# Changes to a minibinder against an N-acetyltransferase domain protein

Target, an N-acetyltransferase domain-containing protein from Gammaproteobacteria: MTIPNSLIIEVLNPIKLPLIKKLYKAHYPSGRAKKDELIITASREGVIVALLRLKTVEQYRLLTGMLVIPEVRGTSVGRTLLEHCENKVFEDGDYCFAFSYLEKYYAQHGFETIDSHELPNSLKMAFQRYVVSGKDLIPMQFIPSKVSKRAL

Starting 65-residue binder: MMTKKEVIKLKEDFFRWAIEEKGAPPEYFLAMEAENREEHLEDLEQIIRSLGLEEYFEEFLRRRQ

Folding the sequences together gives this model.
């Protein structure tokens, strides 16, 4: 018997936030999800195997807390989630503060490294606090595709 | 006793080494901290254990002696 290996990508219903908190506790215990964040999950056979969050900062959104559980290592789940979000979720005004070892990874998914002086002021202040705390972060901006395919 | 900044640096140095020297897929390390949160060594050790990277971490630490 062959079971389809489908990945379902969807917006998390906020009432299900405890499932996200459990995943962070198991795999990244300093991570915290909040009710007012947009959370996109990837699930396989009803089990959440990856997620990311968009935190609202004024009119901007900050991509944060992306997690892929160890059980799906090397199966491209993280890439599939980001490709979905690149096409369906990310938009102008979206940013991330990537750890330097992940810069190239996010660059494959529509983000472009910018100078920190190019950040909107609210994000620039947040970025400065993270850097002062000792984190080696690279500010990146989502660049929407200029090419669109017209439907008939 | 490690400070928060020392734990953050240890984590970042190990993750970079794992990607660059051991070929670990970057998606293993896709937890970004956008908020100013305290990092403790116990948190790092739990992450390493959940990823099954204990032997790599022991090797990494030996090479830093």
């Amino acid at each position: 018997m062959t079971i389809p290996n489908s990945l379902i990508i969807e917006v998390l219903n906020p009432i299900k936030l405890p499932l996200i908190k459990k995943l962070y506790k198991a795999h990244y215990p300093s991570g915290r999800a909040k009710k007012d964040e947009l959370i996109i999950t990837a699930s396989r056979e009803g089990v959440i195997v990856a997620l990311l969050r968009l935190k609202t900062v004024e009119q901007y959104r900050l991509l944060t807390g992306m997690l892929v559980i160890p059980e799906v290592r090397g199966t491209s789940v993280g890439r599939t989630l980001l490709e979905h979000c690149e096409n369906k979720v990310f938009e102008d005004g979206d940013y991330c503060f990537a750890f330097s070892y992940l810069e190239k990874y996010y660059a494959q998914h529509g983000f472009e490294t910018i100078d920190s002086h190019e950040l909107p002021n609210s994000l620039k202040m947040a970025f400065q606090r993270y850097v002062v705390s000792g984190k080696d972060l690279i500010p990146m901006q989502f660049i929407p595709s200029k090419v669109s395919k017209r439907a008939l | 006793m490690m400070t928060k900044k020392e734990v953050i640096k240890l984590k970042e140095d190990f993750f970079r080494w794992a990607i660059e020297e051991k070929g670990a897929p970057p998606e293993y390390f896709l937890a970004m901290e956008a908020e100013n949160r305290e990092e403790h060594l116990e948190d790092l050790e739990q992450i390493i254990r959940s990823l099954g990277l204990e032997e790599y971490f022991e090797e990494f630490l030996r090479r830093r002696q």

Initially, the binder's first helix lay against target Phe99, Tyr101 and Asp136. The following loop ran across target Gly74, Met66 and Tyr105, and the second helix met target Pro29 and Arg73. All structures and outcomes came from computation, and none was measured. Each design was made from, and compared with, the template, meaning the best design so far.

## 1. Met32→Gln + Ile47→Thr

This pair was predicted to be beneficial and became the template. In the loop, Met32 had rested against target residues including Leu63, Cys96 and Tyr106, whereas Gln32 made a backbone hydrogen bond to target Tyr28. In helix 2, Thr47 gave up isoleucine's packing against target Tyr28 and Pro29. New contacts elsewhere, including binder Phe29 against target Tyr101, may have compensated.

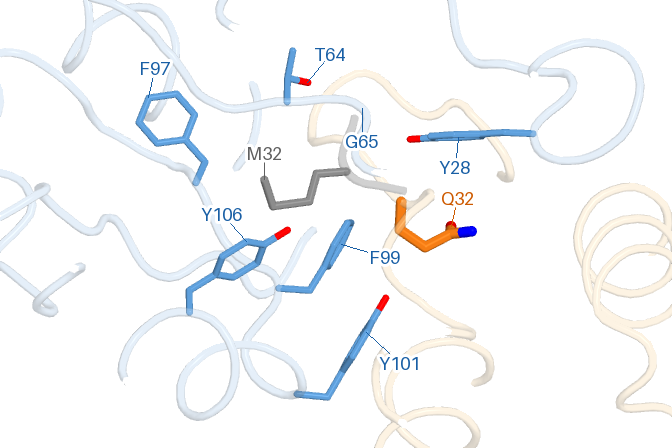
Met32→Gln near target Tyr28, Thr64 and Tyr106, with the old side chain gray, the new one orange and target residues blue. Dashes in these pictures mark polar contacts in a single prediction; a bond that most other predictions lack is treated as absent in the text.

## 2. Pro26→Glu + Glu27→Leu

These loop changes were predicted to be strongly deleterious, and the binder could not be placed reliably. Pro26 had leaned on target Tyr105, while Glu27 had hydrogen-bonded to the backbone of target Gly74 and Gly78. Leucine's side chain cannot make such bonds, and losing proline may have loosened the loop.

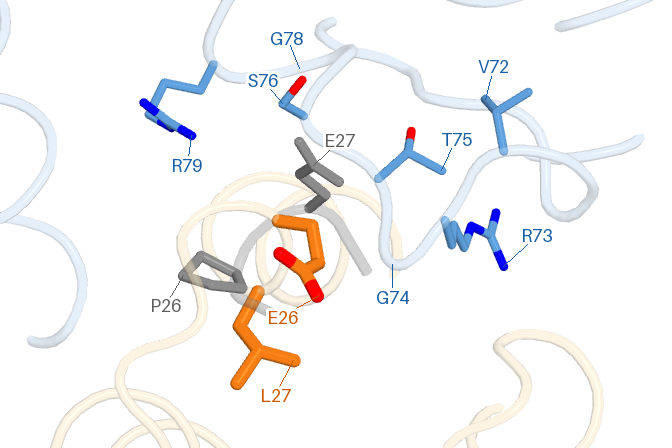
Pro26→Glu + Glu27→Leu beside target Arg73, Gly74 and Gly78.

## 3. Glu12→Asp + Pro25→Arg

The predicted effect was deleterious. In helix 1, Asp12 kept the bond to the backbone of target Asp136, and in the loop Arg25 added one to that of target Gly74. However, binder Glu27, Phe29 and Ala31 lost packing contacts, perhaps outweighing the gain.

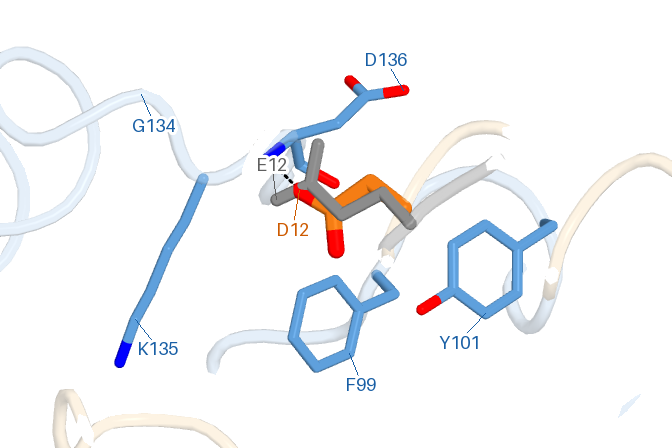
Glu12→Asp with target Phe99, Tyr101 and Asp136.

## 4. Glu12→Met + Ala31→Thr

This combination was predicted to be deleterious. Met12 removed a negative charge near target Asp136 and lay against target Phe99 and Tyr101, but forfeited the hydrogen bond to that aspartate's backbone. Loop residue Thr31 only grazed target Tyr28, where alanine had packed. Either loss could have mattered.

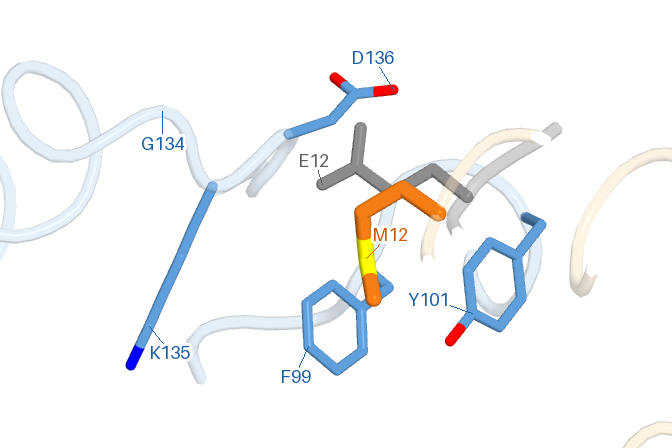
Glu12→Met near target Phe99, Tyr101 and Asp136.

## 5. Glu27→Gln + Ala31→Leu

A strongly deleterious effect was predicted, with no dependable binding arrangement. Neutral glutamine may have held the backbone of target Gly74 and Gly78 less well than a carboxylate, or leucine may have crowded target Tyr28.

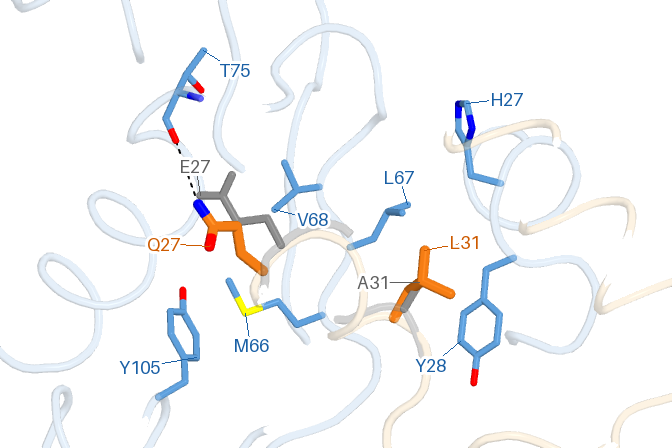
Glu27→Gln + Ala31→Leu among target Tyr28, Met66, Val68 and Tyr105.

## 6. Pro26→Ala + Glu35→Ala

The two alanines were predicted to be deleterious. Ala26 still met target Tyr105, and loop position 35 traded a marginal contact with target Lys135 for packing and a backbone hydrogen bond with target Tyr28. Binder Pro25 and Glu27 lost contact with target Gly74 and Val68, respectively, possibly reflecting a less rigid loop.

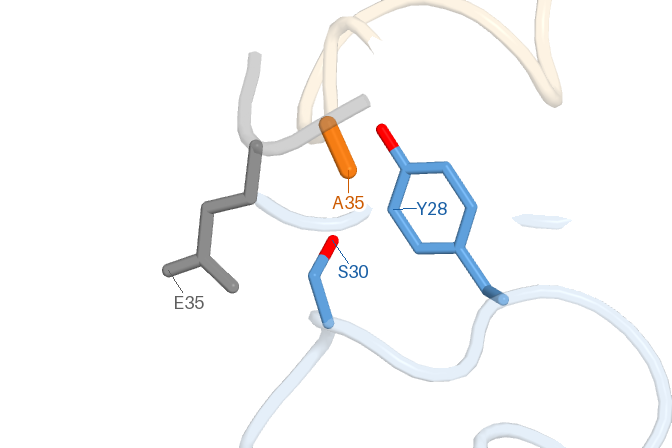
Glu35→Ala near target Tyr28 and Ser30, with the old binder overlaid on the new pose.

## 7. Arg16→Lys + Asn36→Gln

Both changes together were predicted to be deleterious. From helix 1, Arg16 had hydrogen-bonded to target Ser100 and formed a salt bridge with target Asp136. Lysine, lacking arginine's broad guanidinium group, merely rested on target Tyr101. The new contacts of Gln36 with target Ser30 and Lys135 apparently did not compensate.

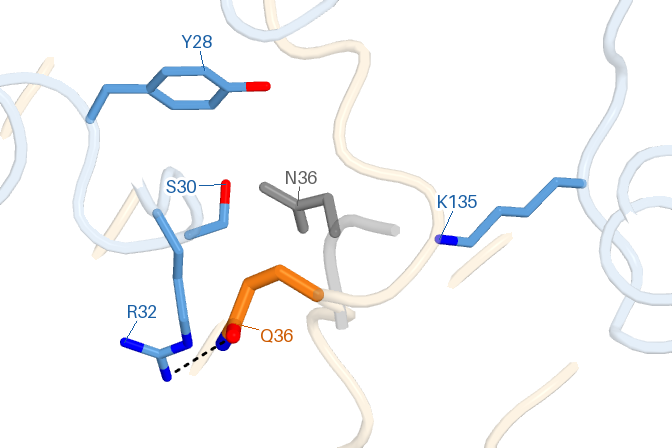
Asn36→Gln beside target Ser30 and Lys135.

## 8. Glu12→Asp + Glu27→Arg

These changes were predicted to be strongly deleterious, leaving the binder's placement uncertain. Asp12 had been compatible with a defined complex in design 3, so Arg27 was the likelier cause. It put a long, positive side chain where glutamate had accepted hydrogen bonds from the target backbone.

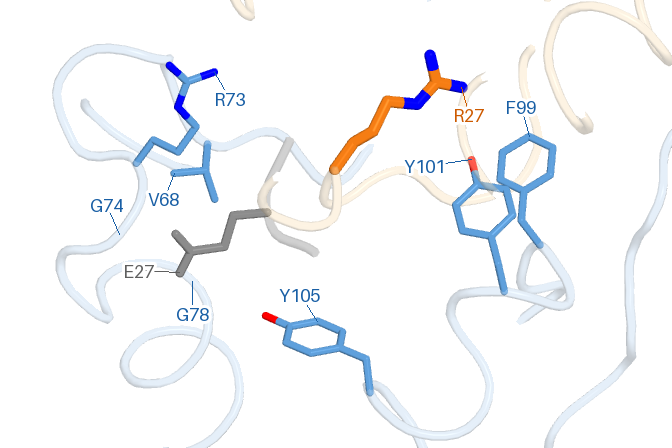
Glu27→Arg with target Arg73, Gly74 and Gly78.

## 9. Glu33→Arg + Ala34→Ile

A deleterious outcome was predicted for this loop pair. Arg33 reached the backbone of target Met66 but lost glutamate's salt bridge to target Arg53 and hydrogen bond to target Thr64. The charge reversal plausibly cost more than Ile34 gained against target Phe99, Tyr130 and Leu137.

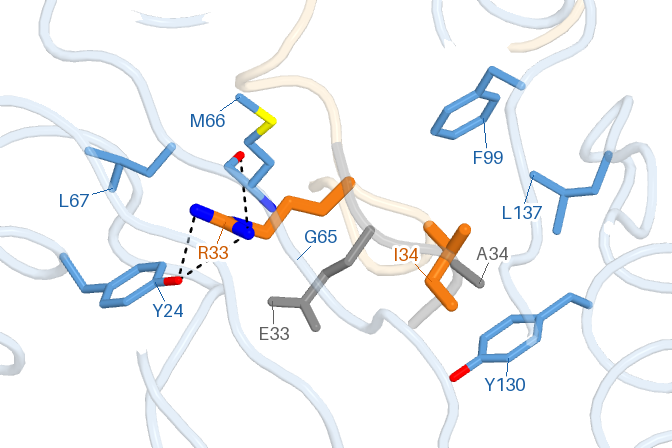
Glu33→Arg + Ala34→Ile among target Met66, Phe99, Tyr130 and Leu137.

## 10. Glu27→Asp + Ala34→Asp

The aspartates were predicted to be deleterious. Asp27 bonded to target Ser76 and Tyr105 in place of Gly74 and Gly78, suggesting that reach mattered as well as charge. Asp34 gained a backbone hydrogen bond to target Lys135, but no salt bridge.

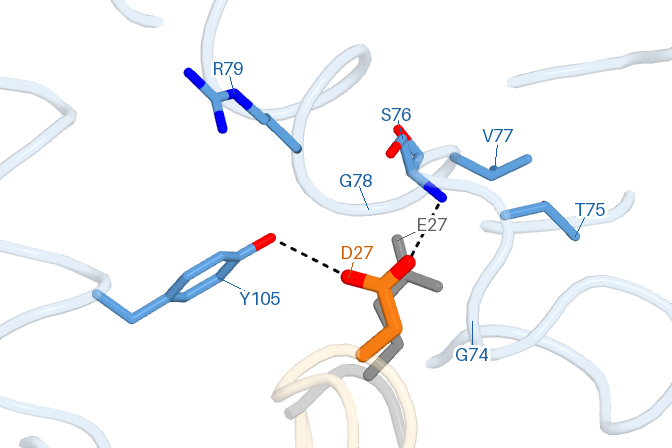
Glu27→Asp near target Gly74, Ser76, Gly78 and Tyr105.

## 11. Lys11→Arg + Asn36→Ser

Predicted to be beneficial, these changes were carried forward. In helix 1, Arg11 just brushed target Phe99, where lysine had held no lasting contact, and Ser36 lost a faint contact with target Lys135. The benefit may have been indirect, as binder Lys5 and Ile8 settled against target Ser133 and Gly134, and binder Glu33 bonded to the backbone of target Arg32.

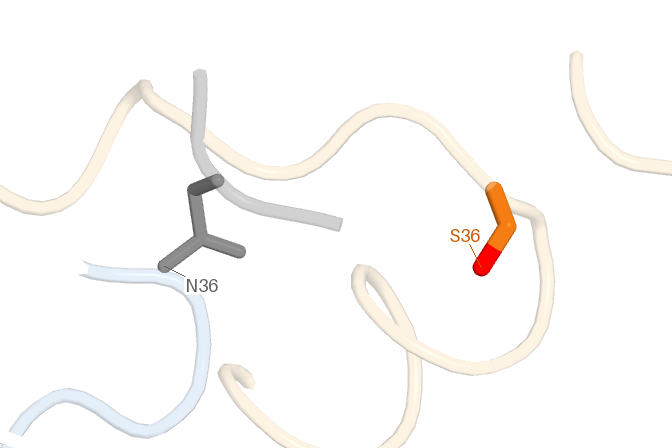
Asn36→Ser, with the old binder overlaid on the new pose and no target residue near enough to draw.

## 12. Gln32→His + Glu39→Gln

This pair was predicted to be deleterious. Gln32 had hydrogen-bonded to target Tyr28, Phe97 and Lys135, whereas the stiffer histidine only lay against that tyrosine. Neutralizing Glu39 in helix 2 removed its salt bridge with target Arg32. Both polar losses may have contributed.

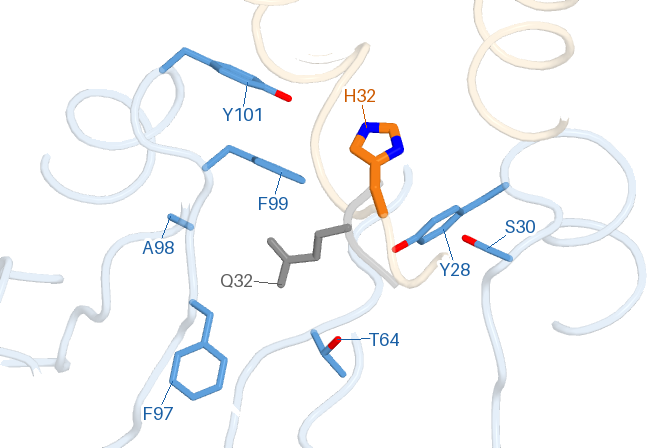
Gln32→His with target Tyr28, Phe97 and Phe99.

## 13. Leu30→Phe + Gln46→Arg

The larger side chains had a deleterious predicted effect. In the loop, Phe30 stayed against target Met66 and Tyr105 but exchanged target Leu102 for Tyr106. In helix 2, Arg46 kept the bond to the backbone of target Ala26 but left target His27. These modest differences did not clearly explain the result.

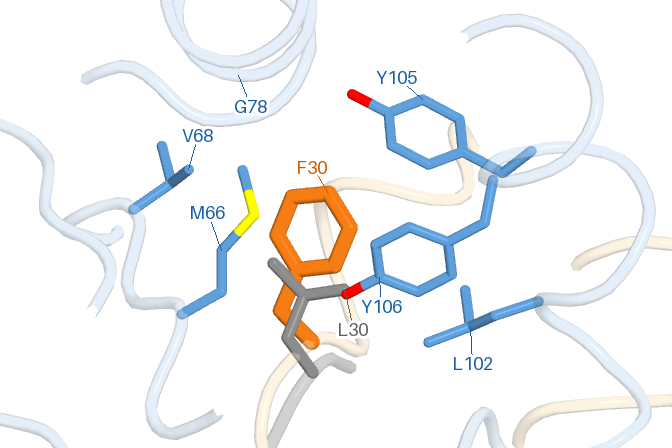
Leu30→Phe among target Met66, Leu102, Tyr105 and Tyr106.

## 14. Lys4→Glu + Glu42→Arg

The charge reversals were predicted to be strongly beneficial and entered the template. In helix 2, Glu42 had rested on target Pro29, whereas Arg42, a hydrogen-bond donor, reached the backbone of target His27. Position 4 in helix 1 lost its faint contact with target Ser133. The binder shifted, bringing its Glu27, Tyr28 and Leu30 against target Arg79, Gly74 and Gly78, respectively, while Glu27 lost its bond to target Gly78. This repositioning may explain the gain, although neither change was isolated.

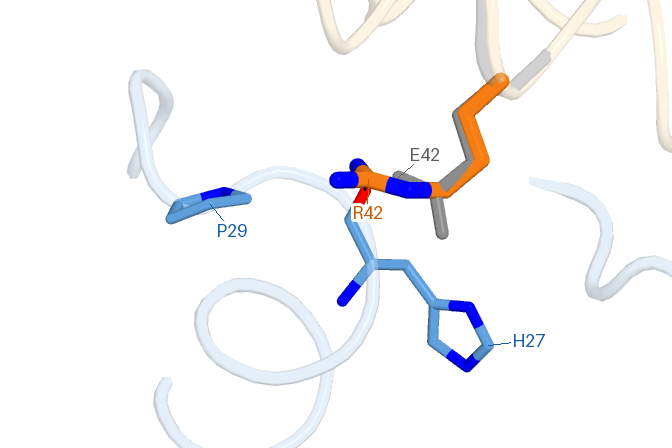
Glu42→Arg beside target His27 and Pro29, with the old binder overlaid on the new pose.

## 15. Pro26→Gln + Thr47→Ser

The predicted outcome was strongly deleterious. Gln26 stayed on target Tyr105 and bonded to the backbone of target Tyr101, but Ser47 lost threonine's hydrogen bond to target Arg73. The binder moved and its loop lost contacts with target Arg79 and Gly74, perhaps because both replacements were more flexible.

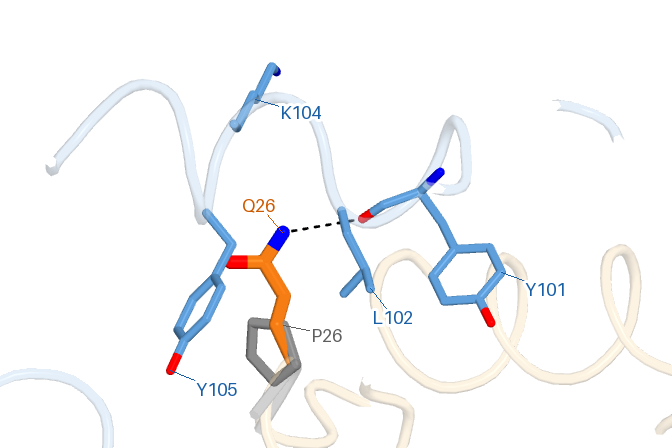
Pro26→Gln near target Tyr101 and Tyr105, with the old binder overlaid on the new pose.

## 16. Phe15→Met + Glu33→Ile

Together these were predicted to be deleterious. Met15 preserved helix 1's contact with target Tyr101. Glu33 had paired with target Arg53 and hydrogen-bonded to target Tyr24 and Met66, while Ile33 instead lay against target Phe99, Tyr130, Lys135 and Leu137. Hydrophobic packing seemed a poor substitute for that polar network.

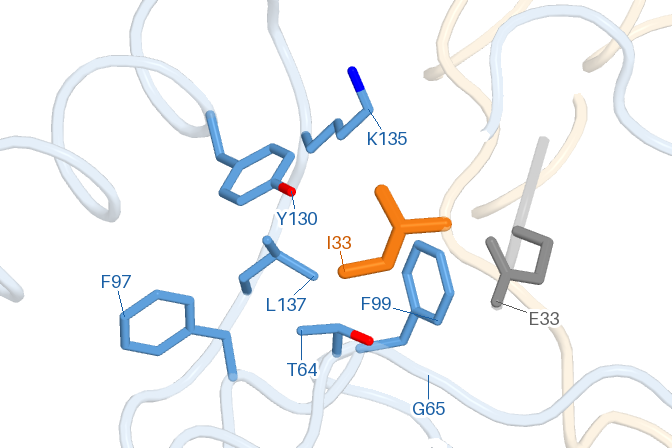
Glu33→Ile with target Phe99, Tyr130, Lys135 and Leu137.

## 17. Tyr28→Trp + Glu39→Pro

These binder changes were predicted to be strongly deleterious. Glu39 had lain along target Tyr28, Pro29 and Ser30, hydrogen-bonding to the serine. Proline kept none of this and may have disturbed helix 2. The binder shifted, with its Trp28 against target Arg73 instead of Gly74.

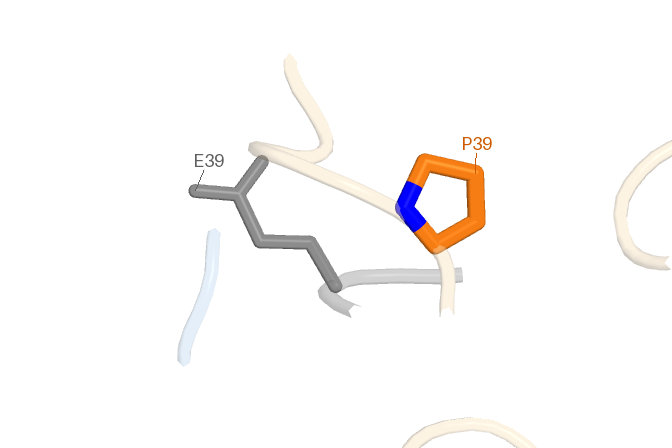
Glu39→Pro, with the old binder overlaid on the new pose and no target residue within drawing range.

## 18. Pro26→Trp + Glu33→Asp

A strongly deleterious effect was predicted. Asp33 retained most of glutamate's contacts, including the salt bridge to target Arg53. Trp26 spread over target Leu82, Leu102 and Tyr105, while binder Leu30 lost target Tyr105 and Tyr106, suggesting that the bulky ring displaced useful packing.

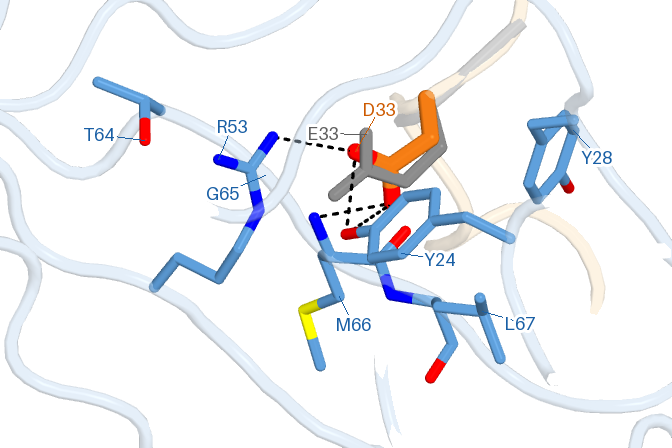
Glu33→Asp among target Tyr24, Arg53 and Met66.

## 19. Glu33→Asp + Glu39→Ile

This pairing was predicted to be strongly deleterious. Asp33 now only skimmed target Thr64, Ile39 lost glutamate's hold around target Ser30, and the binder moved. Since aspartate had reached target Arg53 in design 18, losing Glu39 may have helped dislodge the loop.

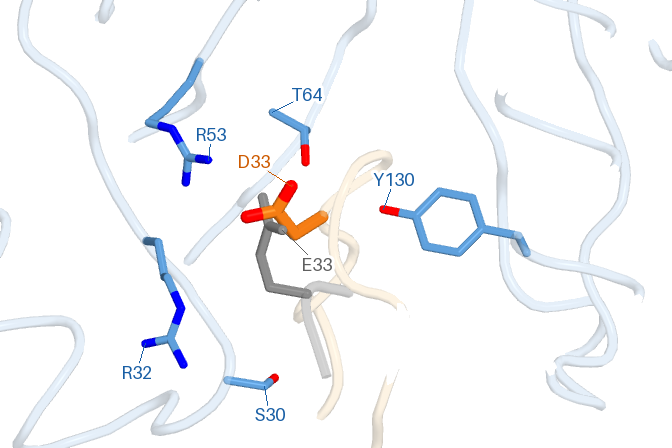
Glu33→Asp near target Arg53 and Thr64, with the old binder overlaid on the new pose.

## What the predictions favored

Design 14 was the best overall and was predicted to be far better than the start. It carried Lys4→Glu + Lys11→Arg + Met32→Gln + Asn36→Ser + Glu42→Arg + Ile47→Thr, and its interface was modelled with confidence.

Final sequence: MMTEKEVIKLREDFFRWAIEEKGAPPEYFLAQEAESREEHLRDLEQTIRSLGLEEYFEEFLRRRQ

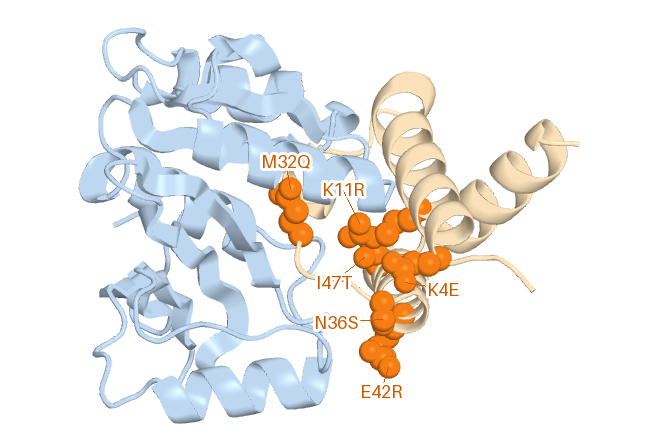
The final complex, with the target pale blue, the binder pale orange and side chains differing from the start as orange spheres.

Because all changes came in pairs, preferences at single positions remained inferences. In helix 1, the predictions favored Glu12 and Arg16 for polar bonds around target Asp136, with hydrophobic Phe15 and Ile19 against target Tyr101. In the loop, they favored rigid Pro26 and aliphatic Leu30 on target Tyr105, glutamate at 27 beside target Arg79, Gln32 bonding to the target backbone, and acidic Glu33 facing target Arg53 and Tyr24. In helix 2, they favored hydrogen-bonding side chains, with Glu39, Arg42 and Thr47 reaching target Ser30, His27 and Arg73, respectively.

The predictions argued against replacing binder Pro26, Glu27, Glu33 or Glu39, since every design that did so fared worse. They also disfavored designs that enlarged the loop's packing residues or traded its polar bonds for hydrophobic contact.